Student: Which surface of the target does this nanobody cover?

Tutor: A mostly helical patch, with adjoining loops, on the 5'-3' exonuclease domain of Treponema pallidum DNA polymerase I. The structures are models, and every binding effect is predicted from them rather than measured.

Student: Here is the target sequence: VMPTQLLDLFSLMGDSSDNVPGVRGIGPKTAAHLLHCFGTLDGIYRHTYSLKEALRTKIVCGKKDAFFSRSLIELRDDVPCVFSLEDS

And the starting nanobody, numbered sequentially rather than by an antibody scheme: QLQLVESGGGLVQAGGSLRLSCTASGRTGRMGWFRQGPGKEREFVALIFPSDDFTYYADSVKGRFTISRDNAKNTLYLQMNSLKSEDTAVYYCAAGAGGSAILSYFQYWGKGTRVTVSS

Modelled complex:
């Protein structure tokens, strides 16, 4: 199970190799900073008015992609388990 | 078949410091530390990206723990300072091959190294 902090981080920054879109224009540094400031993905989207215009535009325009990405990551975390790491 | 071997665990008094190491047998993508306390679920501790430019920490350890990597030695480190009894856990090194699905983001895991923090 992916921890909530990692879940929200990847929901923002995406992962192109896994086809997780994230929010266009938001990389690891910006995603980590936003989560530091606002706690969670939900917190960020409750406080978009606090963001500078350019960043706010990216975040607001990417809202559906962020929450879609979170759903994708959560769904993949539910795949039938391969516990080889814990069983060895 | 990437192998990860942790070391550096042990018994330490509260307020003390400990440095964990994890040596990888080959090339890795993103790496991280996780831990599992007695009777608890495994939890995230720290993550480092391949270029060492970005690190990310669980709120419970931020400011006390530092993740780092020595690419020349294929070794991941976790410097743990100001240790508390709640840091007692088995600490696991984890790595992804890069480019993998999110579920297999950390598809390689070490066997863990035990850290016990006494009061």

What does Y56H/A101R/L103T do to its affinity?

Tutor: Lowers it, by prediction. The binder trades tyrosine for histidine, gains a positive charge and loses a hydrophobic leucine. Neither this variant nor the start docks reliably, so contacts cannot explain the loss. The start remains our baseline, the best design so far, on which each variant is built.

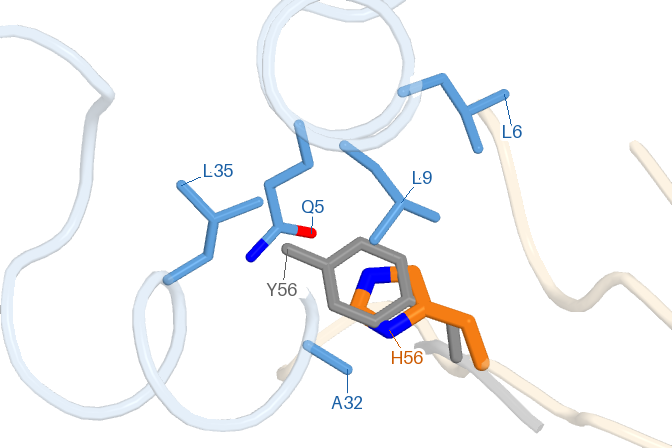
Y56H is shown with the old side chain gray, the new one orange, and target Gln5, Leu6, Leu9, Ala32 and Leu35 blue. Dashes in these pictures mark polar contacts in a single prediction; only those that persist from model to model count as bonds in the text.

Student: Is F54E/Q107M likely to hurt the interaction?

Tutor: Yes, it is predicted to. An aromatic ring becomes an acid and a polar amide becomes hydrophobic, but without a dependable placement, neither replacement can be blamed.

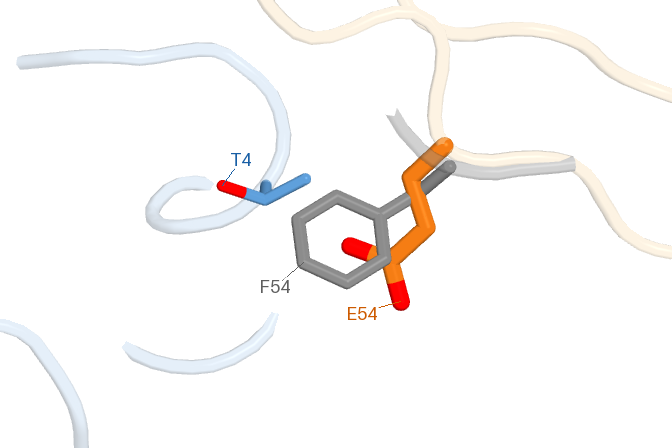
F54E is shown by target Thr4, with the old binder overlaid on the new pose.

Student: Does R30K help or hurt?

Tutor: It hurts predicted binding slightly. Lysine keeps the charge but offers fewer hydrogen bond donors than arginine. Whether that matters is unclear, since the docking stays uncertain.

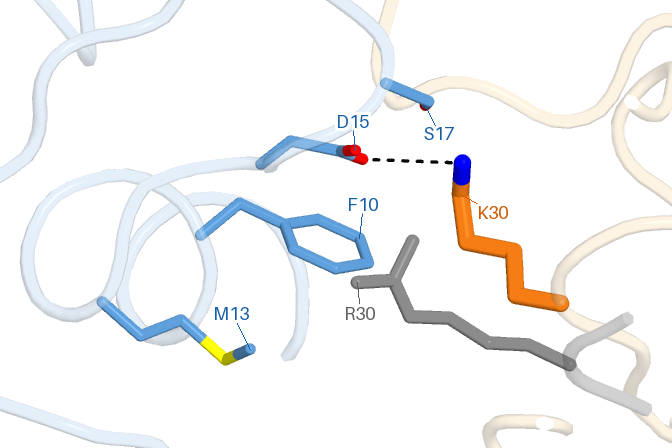
R30K appears with target Phe10, Met13, Asp15 and Ser17.

Student: Is the binder improved by A101E/Q107D?

Tutor: It appears not; modelled binding worsens. Both replacements put acids in the binder's third variable loop, and there are still no trustworthy contacts to interpret.

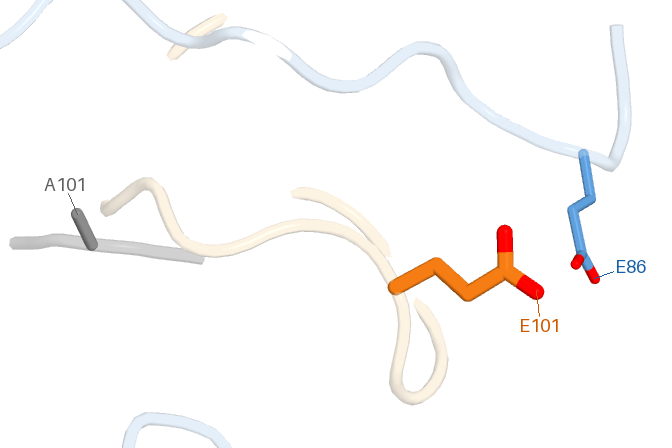
A101E is overlaid near target Glu86.

Student: What does R30F do to affinity?

Tutor: Raises it slightly in the prediction. The binder now has a credible placement, with its Phe30 against target Phe10, and pairing these aromatic rings may help seat it. R30F joins the baseline.

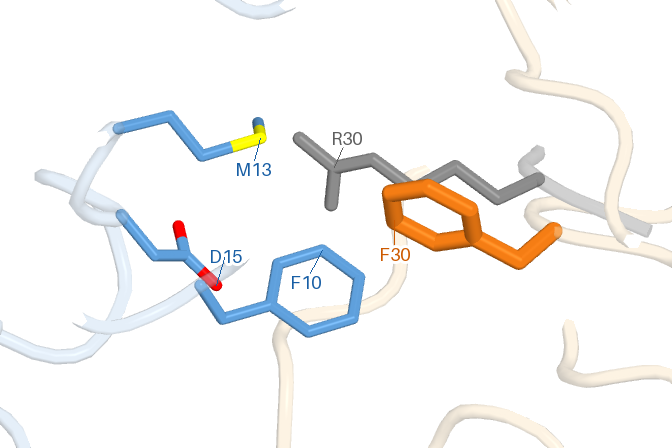
R30F appears with target Phe10, Met13 and Asp15.

Student: Would F49Y/A101K hurt the interaction?

Tutor: Yes, a loss is predicted. Binder Phe49 rests on target Met13 and Pro28, while binder Ala101 grazes target Asp18. With the replacements, the placement becomes uncertain. A hydroxyl may suit that nonpolar patch poorly, but the lysine could also be responsible.

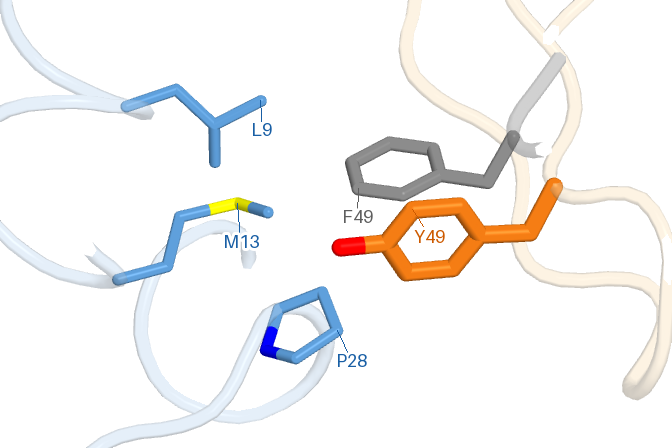
F49Y appears with target Leu9, Met13 and Pro28.

Student: Does L47V/I102W help or hurt?

Tutor: It is expected to hurt. Binder Leu47 brushes target Leu6, Leu9 and Phe10. Binder Ile102 lies against target Asp15, Val20 and Ile73, with a backbone hydrogen bond to Asp18. The variant has no clear docking; perhaps valine is too short or tryptophan too bulky.

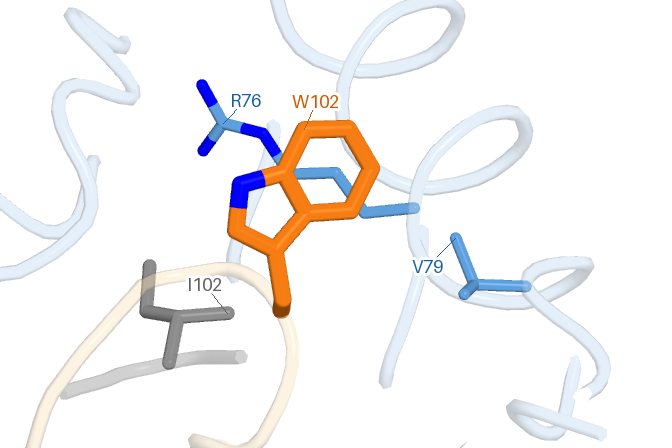
I102W is overlaid near target Arg76 and Val79.

Student: Is the binder improved by I102R/Y105L?

Tutor: Apparently not; computed binding worsens. This replaces the same binder isoleucine along with Tyr105, which covers target Met2 and Phe10. Lost hydrophobic packing is plausible, though the new side chains cannot be placed with confidence.

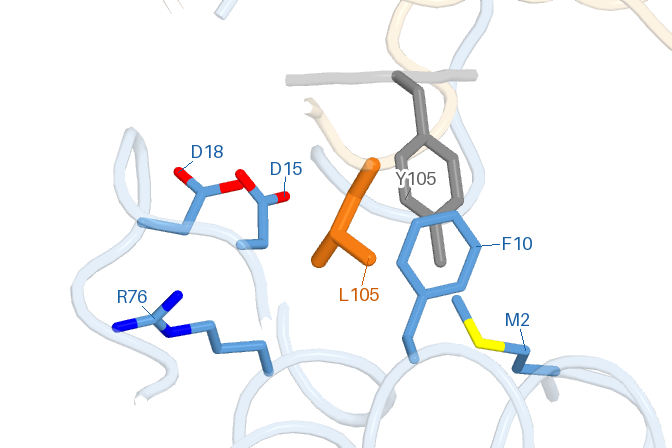
Y105L is overlaid near target Met2, Phe10, Asp15, Asp18 and Arg76.

Student: What does F49N/F54M/A101Y do to affinity?

Tutor: Lowers it, in the model. The binder gives up Phe49, on target Met13 and Pro28, and Phe54, on target Pro28, Lys29 and Ala32, and no longer docks convincingly. Those rings may anchor it, but no replacement is isolated here.

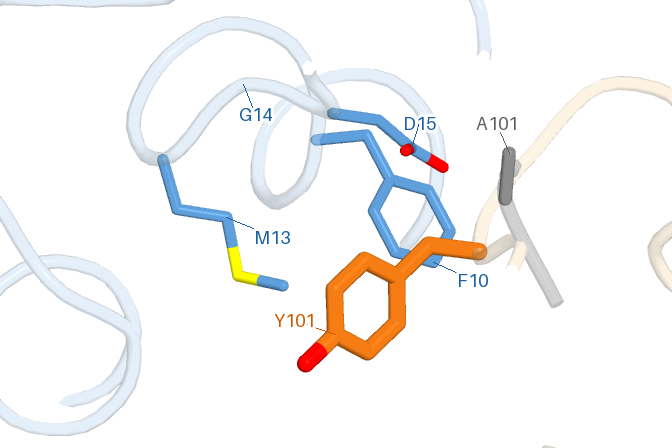
A101Y is overlaid near target Phe10, Met13, Gly14 and Asp15.

Student: Is F49L/Y105I/Q107A likely to hurt?

Tutor: No, it is predicted to help slightly, and all three enter the baseline. Binder Leu49 keeps target Pro28 but loses Met13, and binder Ile105 keeps target Phe10 but loses Met2. Binder position 107 has no lasting contact either way. The pose shifts, bringing binder Leu103 onto target Asp18 and Ile73 and taking binder Ile102 off target Val20. Smaller hydrophobic side chains may permit this reseating.

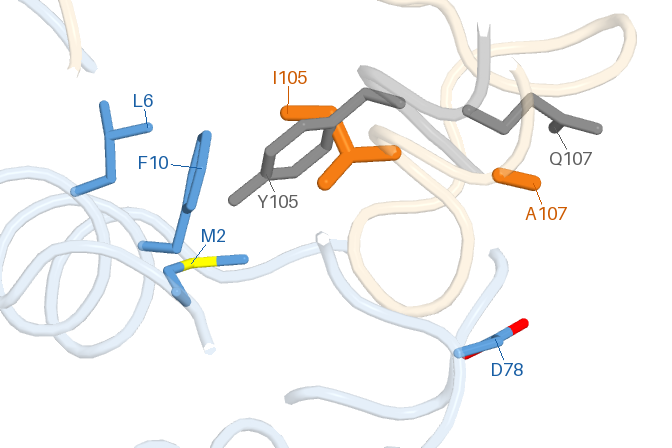
Y105I/Q107A appears with target Met2, Leu6, Phe10 and Asp78.

Student: Does A101Y/L103D/S104Y help or hurt?

Tutor: Neither, by prediction, so the baseline stands. Binder Ala101 only skims the target's acidic loop, whereas tyrosine meets target Phe10, Met13 and Asp15 and hydrogen bonds to the Gly14 backbone. Binder Asp103 gains a salt bridge to target Arg76, but loses leucine's packing on Ile73 and sits near the like-charged Asp18. Binder position 104 stays unengaged. Repulsion and losses elsewhere, including binder Tyr56's hydrogen bond to target Gln5, may cancel the gains.

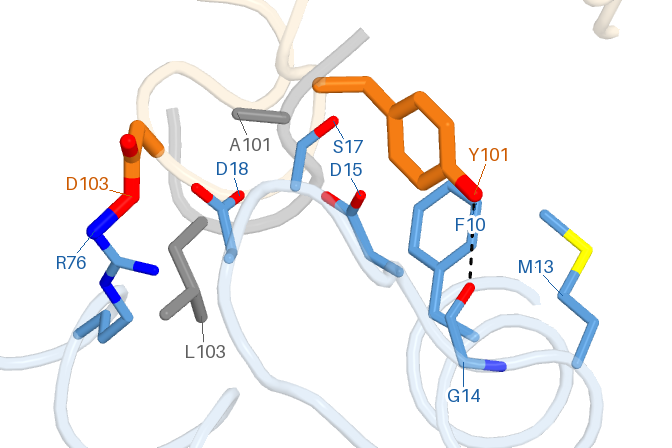
A101Y/L103D appears with target residues including Phe10, Met13, Asp18 and Arg76.

Student: Is the binder improved by F30R/P50V?

Tutor: It appears not; predicted binding holds steady, and neither replacement is kept. Binder Arg30 still lies against target Phe10, adding salt bridges to Asp15 and Asp18 and a hydrogen bond to Ser17. Binder position 50 has no stable contact before or after. The pose moves, separating binder Phe44 from target Gln5 and binder Tyr56 from target Leu6, which may offset the new attractions.

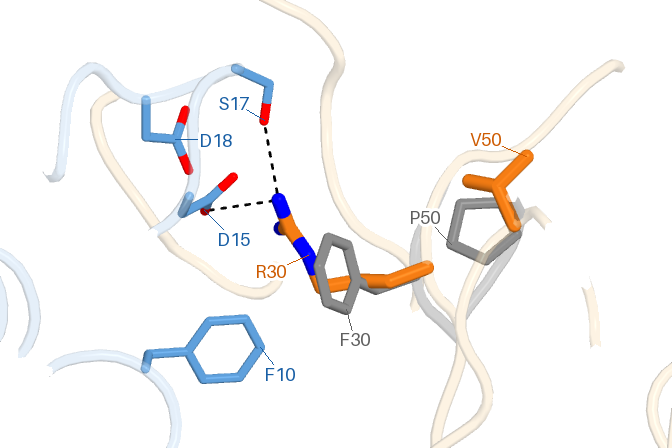
F30R/P50V appears with target Phe10, Asp15, Ser17 and Asp18.

Student: What does A101E/L103P do to affinity?

Tutor: Lowers it sharply in the prediction. Binder Leu103 contacts target Asp18, Ile73 and Arg76, and its backbone hydrogen bonds to that aspartate. The variant has no reliable placement. Proline cannot donate a backbone hydrogen bond, and binder Glu101 may be repelled by target Asp15 and Asp18.

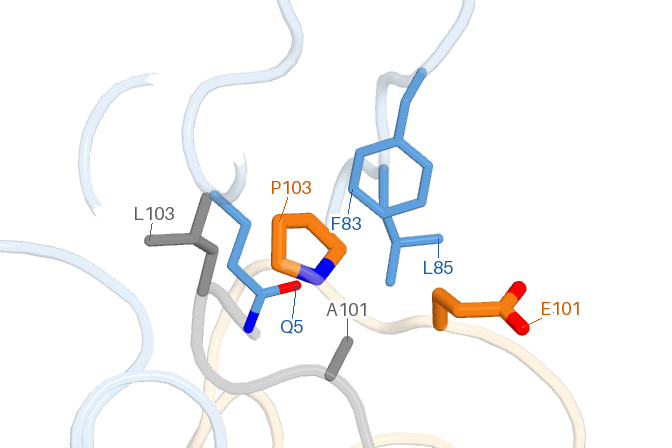
A101E/L103P is overlaid near target Gln5, Phe83 and Leu85.

Student: Does L103P alone help or hurt?

Tutor: It hurts computed binding. Docking is again uncertain, possibly because leucine's packing and backbone bond are lost. The drop is milder than with both replacements, suggesting that the glutamate adds harm of its own.

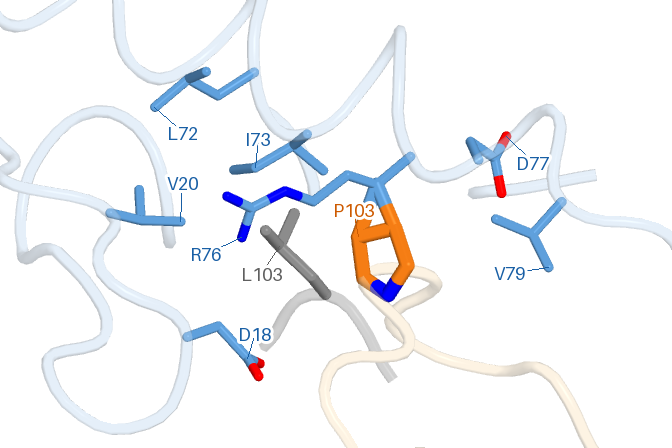
L103P appears with target residues including Asp18, Val20, Ile73 and Arg76.

Student: Is the binder improved by F30R/L103P?

Tutor: It appears so, with a slight predicted gain, and both join the baseline. Binder Arg30 keeps the contact with target Phe10 and forms salt bridges with Asp15 and Asp18. In a shifted pose, binder Pro103 only grazes target Arg76, and binder Ile102 leaves target Phe10 and Asp15. Since proline alone hurts, arginine seems to compensate, perhaps by taking over the acidic loop.

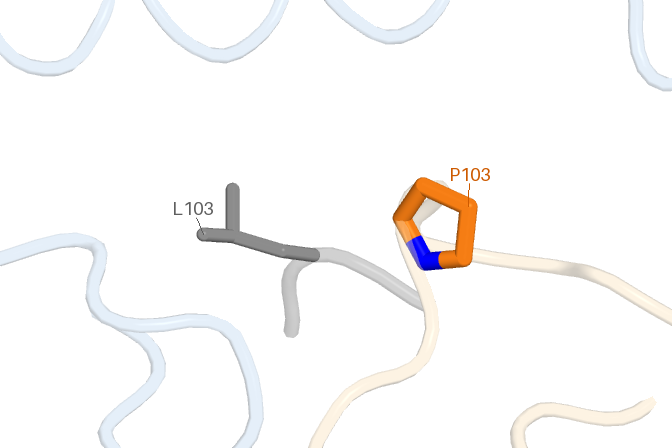
L103P is overlaid on the new pose, with no target residue near enough to draw.

Student: Would L49Y hurt the interaction?

Tutor: Yes, the predicted loss is large. Binder Leu49 now sits against both Met13 and Pro28 of the target, while tyrosine leaves the docking unresolved. This lone replacement suggests the patch accommodates a larger, hydroxyl-bearing ring poorly.

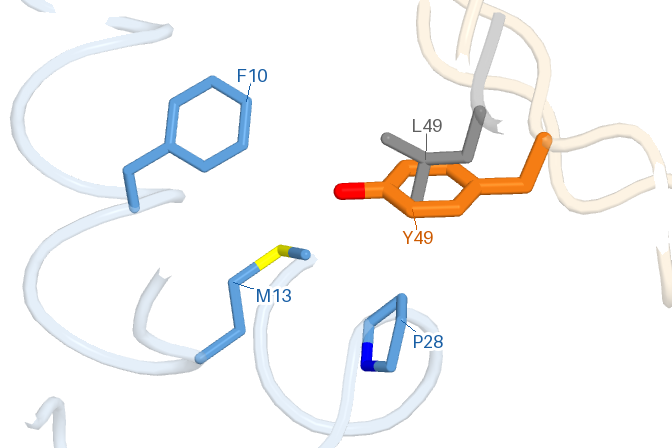
L49Y appears with target Phe10, Met13 and Pro28.

Student: Does D52N/D53S help or hurt?

Tutor: Neither, in the model, so it is not kept. Before and after, binder position 52 has no consistent partner and position 53 just reaches target Lys29. Elsewhere, binder Arg30 gains a hydrogen bond to target Ser17, while binder Leu49 loses target Met13. The two acids seem to contribute little.

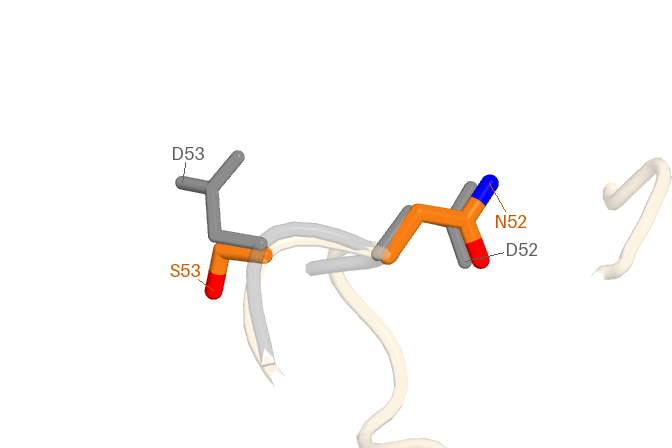
D52N/D53S is shown with no target residue near enough to draw.

Student: What does M31E/G96K do to affinity?

Tutor: Raises it greatly, by prediction, and both are kept. The pose shifts, and binder Lys96 forms a salt bridge with target Asp18 where glycine has no regular contact. Neither methionine nor glutamate at binder position 31 steadily touches the target. Charge pairing is a plausible cause, but an indirect contribution from the glutamate cannot be excluded.

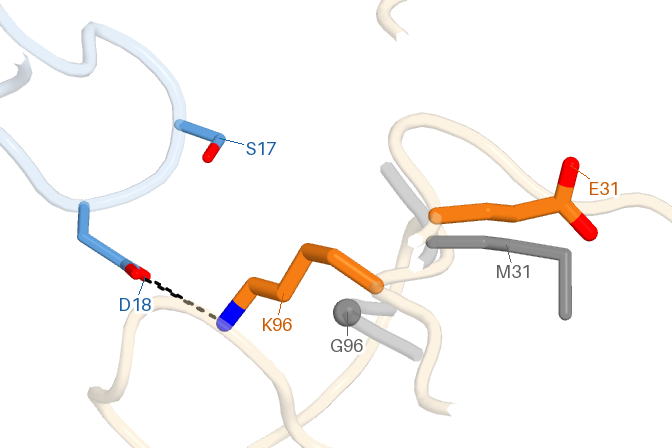
M31E/G96K appears with target Ser17 and Asp18.

Student: Which design is best overall?

Tutor: That last variant, which carries M31E/F49L/G96K/L103P/Y105I/Q107A with its original Arg30 restored. It is predicted to bind far better than the start, with moderate confidence in the interface.

Its sequence is: QLQLVESGGGLVQAGGSLRLSCTASGRTGREGWFRQGPGKEREFVALILPSDDFTYYADSVKGRFTISRDNAKNTLYLQMNSLKSEDTAVYYCAAKAGGSAIPSIFAYWGKGTRVTVSS

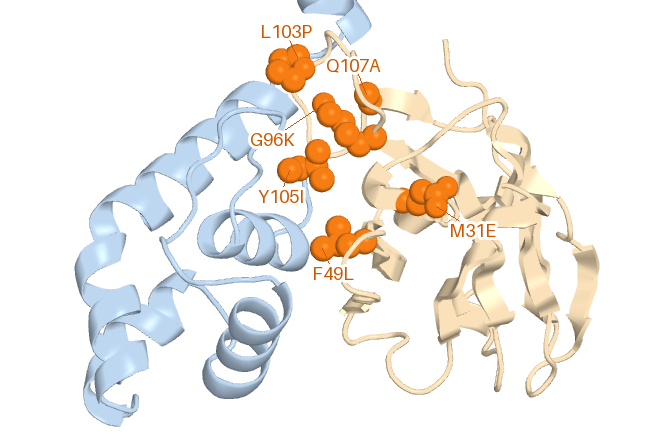
The final complex shows the target in pale blue and the binder in pale orange, with side chains that differ from the start as orange spheres.

Student: So what does this target want from a binder?

Tutor: The predictions favor hydrophobic cover for its helices and positive charge at its acidic loop. Binder Arg30 pairs with target Asp15 and Asp18, and binder Lys96 also engages the latter. Binder Arg30, Leu47 and Ile105 gather around target Phe10, while a compact, nonpolar leucine at binder position 49 suits target Met13 and Pro28.

Aromatic side chains supply much of the rest, though none of these is varied alone. Binder Phe34, Phe44 and Phe106 cover target Leu6, and binder Phe54 and Tyr56 cover target Leu9 and Ala32. Target Gln5 hydrogen bonds with binder Tyr56 and the Tyr57 backbone.

On the binder, the predictions disfavor tyrosine at 49 and proline at 103 without Arg30. Variants with a charge at 101, or replacing Phe54 or Ile102, also fare worse, though always alongside other changes. Extra contacts alone do not ensure a predicted gain, so judge each replacement by what the whole interface keeps.